The binder covered a largely hydrophobic stretch of β-strands and loops on serine O-acetyltransferase from Segatella copri. All structures and binding outcomes described here were predicted by computer, not measured.

Target sequence: MYKNQFGPGLYIMHYGTIVVNPLCRIGINCNINADVNIGMGGSIIGNDCYISPGVKIVKPVHIGNHVVIGANAVVTKDIPDDCMVVGIPAKIIKRFDHNIQQWVKV

Starting binder sequence: SNDTIINAGDIQFRVNSYGQIIVKAKVVSLKSDDGSLIFKFDGVKLTEKDAQRIADRLSKALGRKVSYTLSDKRFDLIIRQ

The binder's third strand paired through backbone hydrogen bonds with target Gly16, Ile18 and Val20, and its fourth with Asn29, Cys30 and Ile32. Binder Val28, Leu30, Leu37 and Phe39 covered a greasy patch formed by target Ile18, Ile26 and Ile32. Each mutant was made from the best design so far and compared with it, and swaps were discarded unless noted.

## Mutant 1

With D10P, L30N and D33F, the binder came out far behind in the prediction. No reliable complex emerged. Binder Leu30 had nestled against target Ile18 and Ile32, while Asp10 and Asp33 were peripheral. A polar asparagine plausibly suited those isoleucines poorly, though it was not tested alone.

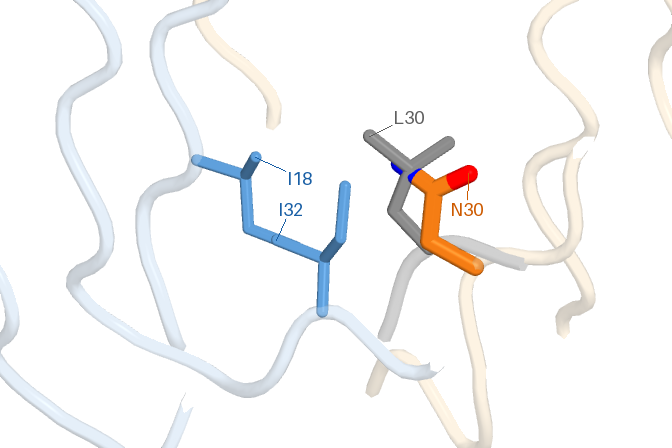
L30N beside target Ile18 and Ile32, with the old side chain in gray, the new one in orange and target residues in blue. Only one of the repeated predictions is pictured each time, with dashes for its possible hydrogen bonds; the text follows the consensus of the predictions, so the two can differ.

## Mutant 2

V44T left the prediction essentially unchanged. Neither valine nor the similarly shaped, more polar threonine kept contact with the target from this binder loop.

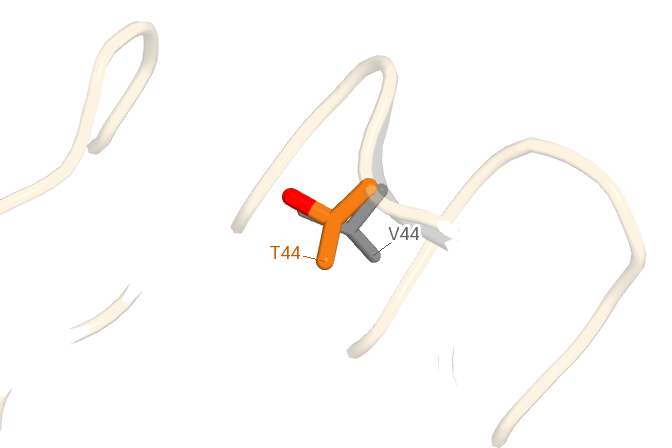
V44T, with no target residue near enough to draw.

## Mutant 3

The A25L, K31R and R64K mutant underperformed badly in silico. Binder Ala25 had paired with the backbone of target Gly16, Lys31 had hydrogen-bonded to Asn29, and Arg64 had engaged Pro22. Both basic positions kept their charge, yet the mutant could not be placed with confidence, and the responsible swap remained unknown.

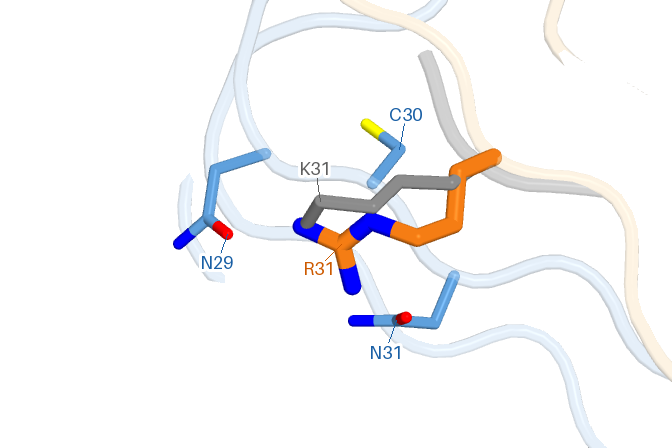
K31R overlaid on the earlier design's pose, near target Asn29, Cys30 and Asn31.

## Mutant 4

Y18F, K26S and R64H together were expected to give a weaker binder. In the binder's loops, Phe18 gained contact with target Met40, and Ser26, like the lysine before it, only skimmed the surface. His64 merely brushed target Pro22, where arginine had both rested against the residue and hydrogen-bonded to its backbone. That loss may have outweighed the gain.

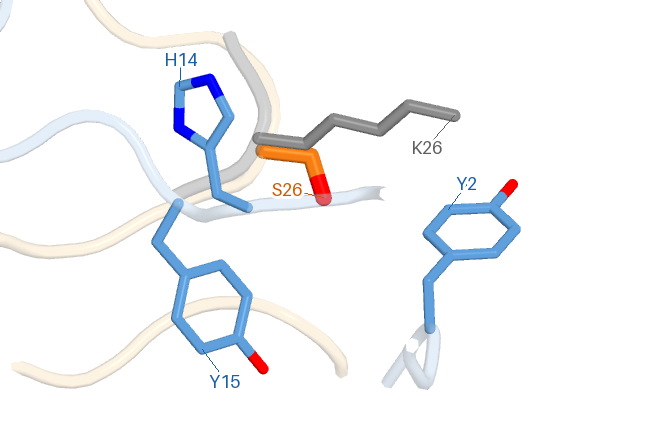
K26S near target Tyr2, His14 and Tyr15.

## Mutant 5

R64V alone came out behind in the prediction. Valine made no lasting contact with the target, so the hold on target Pro22 from this loop position was gone. Arginine's reach and hydrogen-bonding tip appeared to matter here.

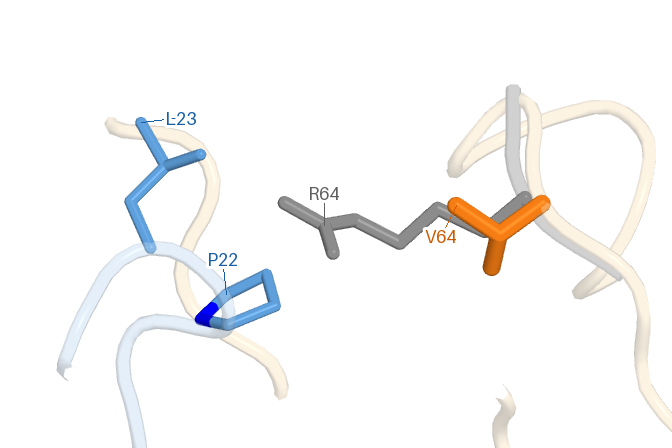
R64V near target Pro22 and Leu23.

## Mutant 6

Combining K24I, S29A and F39A was expected to make a much weaker binder. Its position on the target became uncertain. Binder Lys24 had lain against target Thr17, Ser29 had been marginal, and Phe39 had covered Ile18. Removing that ring could have left a hydrophobic gap, but the swaps were not separated.

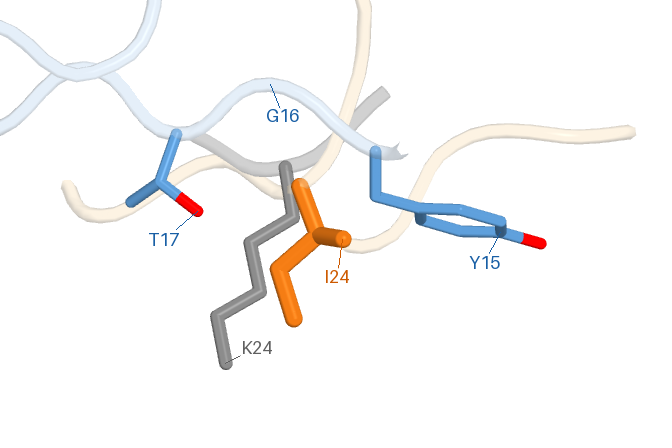
K24I overlaid on the earlier design's pose, near target Tyr15, Gly16 and Thr17.

## Mutant 7

The mutant carrying D10Q, Q20W and R64W underperformed in silico. Binder Gln10 stayed peripheral, while Trp20 extended the third strand's contact from target Val19 to Asn21, Pro22 and Gly39. However, binder Trp64 let go of Pro22, and Ile21 lost its packing against Val20 and Pro22. The broader aromatic contact apparently did not compensate.

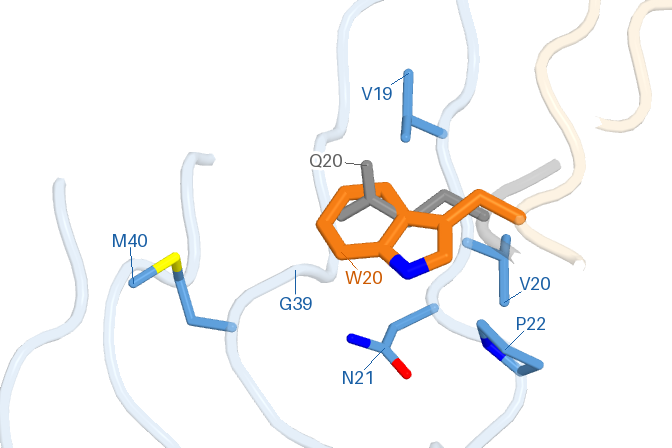
Q20W among target Val19, Asn21, Pro22 and Gly39.

## Mutant 8

K24Y, K31V and S32Y put the design far behind in the prediction. No dependable binding mode was found. Binder Lys24 had contacted target Thr17, Lys31 had bonded to Asn29, and Ser32 had sat against Ile26 while hydrogen-bonding to the backbone of Gly27, Asn29 and Cys30. Valine lacks a hydrogen-bonding side chain, and tyrosine may have been too large for the serine's niche.

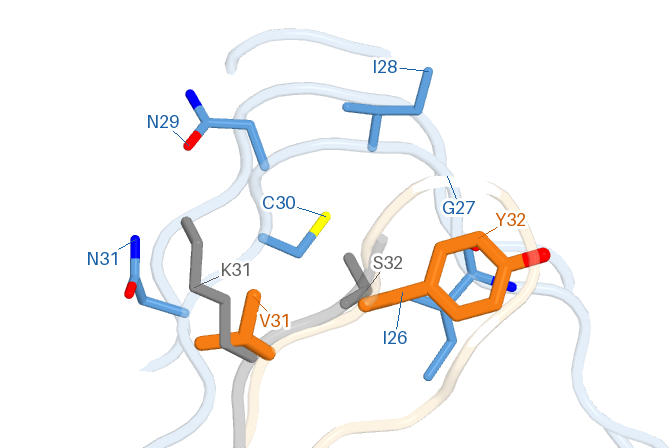
S32Y and K31V overlaid on the earlier design's pose, along target Ile26 through Asn31.

## Mutant 9

V23I was expected to be a weaker binder. The third strand's backbone hydrogen bond to target Ile18 survived, while binder Arg64 moved close to the likewise positive target Arg25. These contacts did not clearly explain the decline.

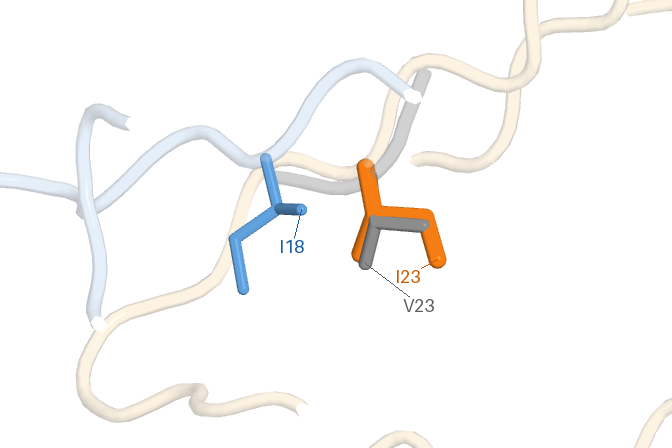
V23I beside target Ile18.

## Mutant 10

With I22F, S29A and Q81H, the binder underperformed by a wide margin in silico. The complex could not be modelled confidently. Binder Ile22 had leaned on target Val19, whereas Ser29 and the terminal Gln81 had only grazed the target. Replacing a branched residue well suited to a β-strand was one possible cause.

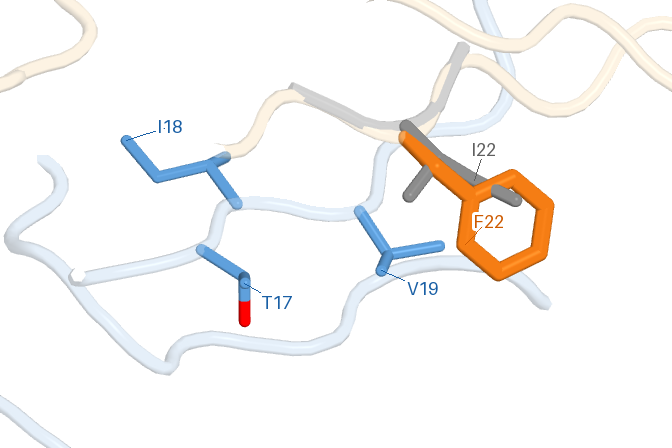
I22F near target Thr17, Ile18 and Val19.

## Mutant 11

L30W by itself was expected to give a much weaker binder. Binder Leu30 had fitted against target Ile18 and Ile32 and paired with the backbone of the latter, but with tryptophan no convincing complex formed. The bulky ring system probably exceeded the room between binder and target.

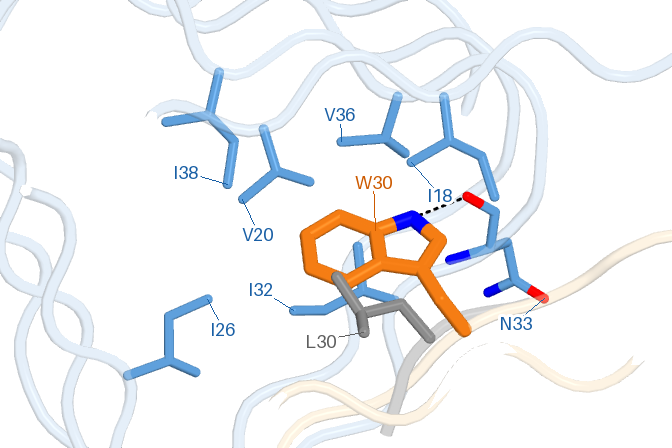
L30W among target Ile18, Val20, Ile26 and Ile32.

## Mutant 12

S36N came out ahead in the prediction and became the best design so far. Neither serine nor asparagine at this fifth-strand position held any steady contact with the target. Elsewhere, binder Lys31 settled against target Asn31, and binder Ile21 lost its packing with Val20. The benefit was presumably indirect.

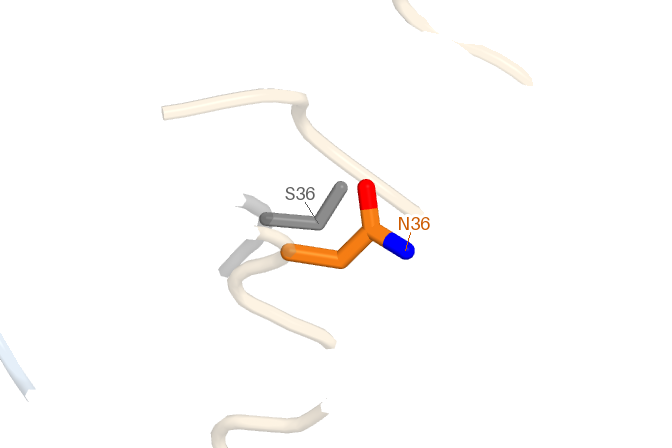
S36N, with no target residue within drawing range.

## Mutant 13

Adding F13I, D34K and V44T produced a mutant that outperformed the best design so far in silico, and all three swaps were kept. Binder positions 13 and 44 stayed off the target, and Lys34, like the aspartate, just brushed target Ile28. Binder Ile21 and Phe39 gained packing against target Val20, as did Ser32 against Ile26, while Lys31 left Asn31. Closer hydrophobic seating may have helped, but no single swap could be credited; V44T had been neutral in the starting design.

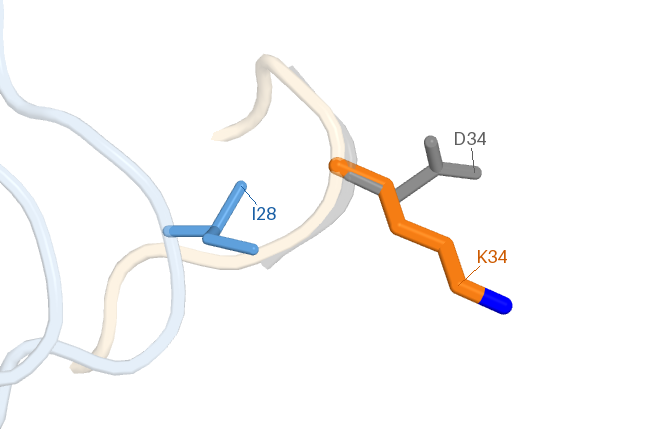
D34K beside target Ile28.

## Mutant 14

Q81Y came out far behind in the prediction. In the best design so far, the terminal Gln81 had hydrogen-bonded to the backbone of target Ile26; tyrosine lay against Pro22 instead. Binder Arg64 lost its packing with that proline, and Gln20 lost its contact and hydrogen bond with target Gly39. Binder Tyr18 and Gln20 reached target Met40, but this seemed a poor exchange for the polar anchors.

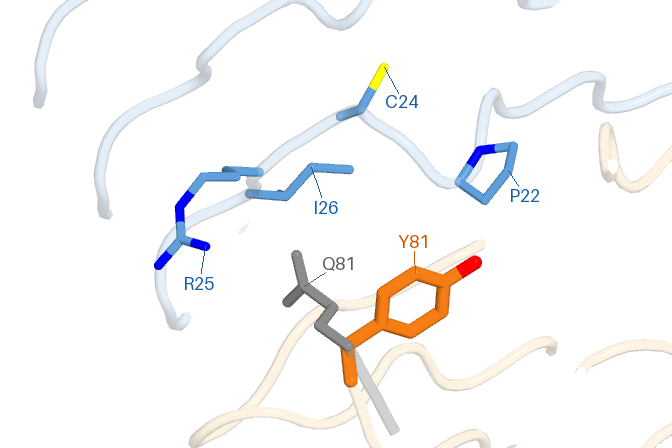
Q81Y near target Pro22, Cys24, Arg25 and Ile26.

## Mutant 15

The L30Y, K34T and R64H mutant was expected to be a far weaker binder. It had no trustworthy placement. Binder Lys34 had been marginal, but Leu30 had engaged target Ile18 and Ile32, and Arg64 had held Pro22. Crowding by tyrosine would fit the tryptophan result, and losing the arginine may have added to it.

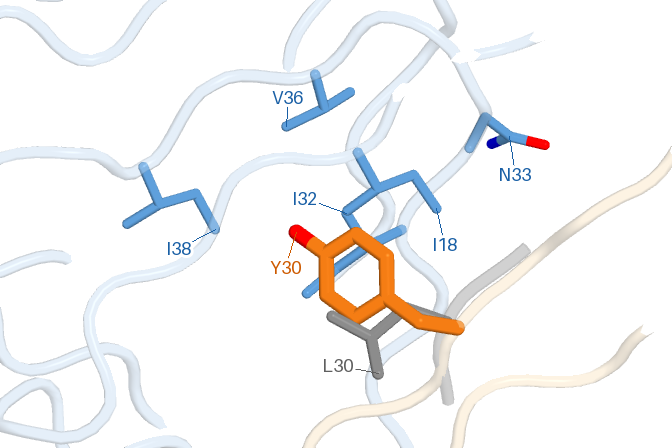
L30Y overlaid on the earlier design's pose, near target Ile18, Ile32 and Val36.

## Mutant 16

V23F, L30F and L62V together underperformed heavily in silico. Both phenylalanines kept their backbone pairing, and Phe23 added contact with target Ile18 and Phe30 with Ile26. Meanwhile, binder Phe39 lost Ile18, and the helix swap L62V removed a faint touch on target Pro22. The new rings may have displaced existing packing more than they improved it.

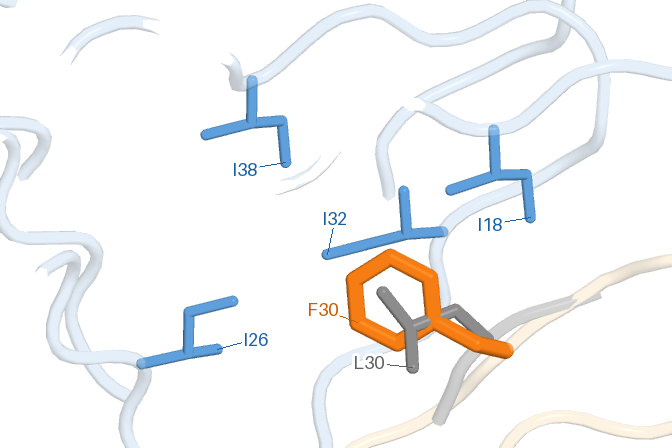
L30F among target Ile18, Ile26, Ile32 and Ile38.

## Mutant 17

With V23D, A25L and F39N, the design fell far behind in the prediction. Its docking was left unresolved. Binder Val23 and Ala25 had paired with target Ile18 and Gly16, and Phe39 had covered Ile18 and Val20. Charged and polar groups were plausibly unwelcome beside this patch, although A25L could also have contributed.

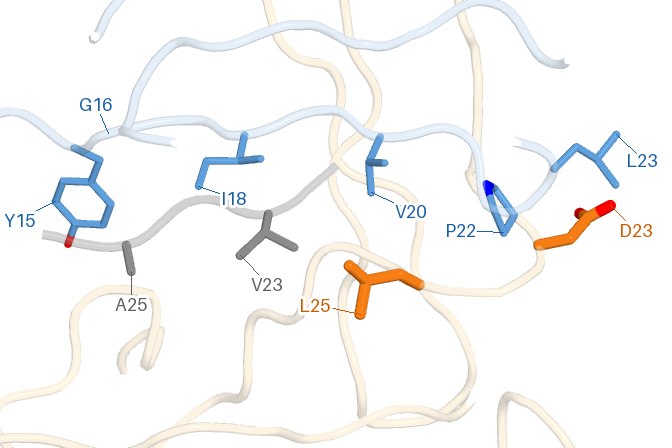
A25L and V23D overlaid on the earlier design's pose, near target Gly16, Ile18 and Val20.

## Mutant 18

V28F was expected to make a weaker binder. On the fourth strand, phenylalanine kept valine's contacts with target Gly16 and Ile18 and added Thr17. Binder Leu30 also reached target Val20, and binder Arg64 moved away from target Arg25. These seemingly helpful changes did not account for the result, though the ring may have strained the fit.

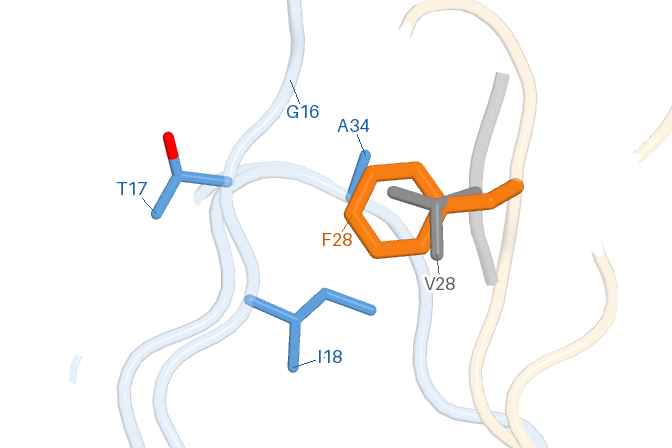
V28F near target Gly16, Thr17, Ile18 and Ala34.

## Mutant 19

V23I, now made in the updated design, underperformed in silico. The backbone bond to target Ile18 persisted, but binder Ile21 lost its packing against Val20. Both tests of this swap suggested that there was little room for even one extra carbon.

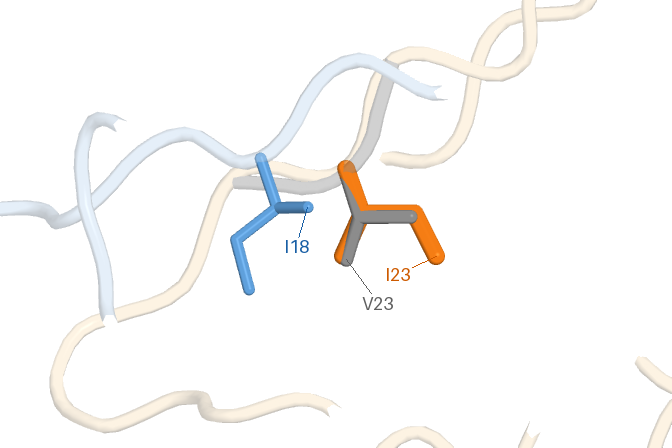
V23I next to target Ile18.

## The final design and the target's preferences

The best design overall was mutant 13, carrying F13I, D34K, S36N and V44T. It came out far ahead of the starting design in the prediction, with a confidently modelled interface.

Final binder sequence: SNDTIINAGDIQIRVNSYGQIIVKAKVVSLKSDKGNLIFKFDGTKLTEKDAQRIADRLSKALGRKVSYTLSDKRFDLIIRQ

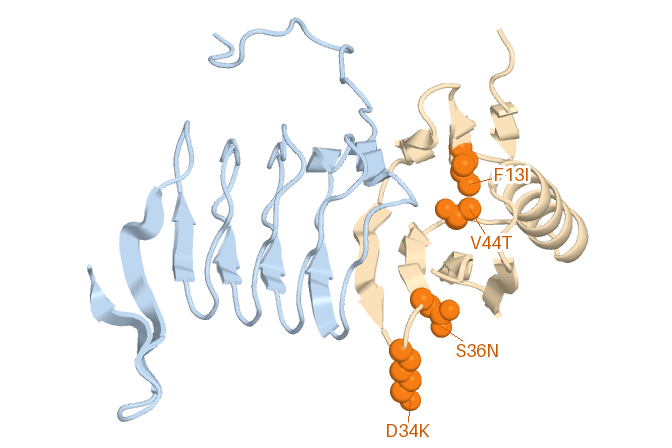
The final complex, with the target in pale blue, the binder in pale orange and side chains that differ from the start as orange spheres.

The predictions favored a binder that paired its strands with target Gly16 to Val20 and Asn29 to Ile32, and covered Ile18, Val20, Ile26 and Ile32 with closely fitted hydrophobic groups. On the binder, that meant valine at 23 and 28 and leucine at 30, supported by Ile21, Ile22, Leu37 and Phe39. At the rim, they favored Arg64 and Gln81, whose long polar side chains suited the backbone of target Pro22 and Ile26. Binder Ala25, Lys31 and the small Ser32 also appeared worth keeping, although they were changed only in combinations.

The predictions disfavored larger side chains at binder positions 23, 28 and 30, even when these added contacts, and, less certainly, polar groups against the hydrophobic patch. The modelled gains came from swaps at or beyond the edge of the interface that left its central residues intact.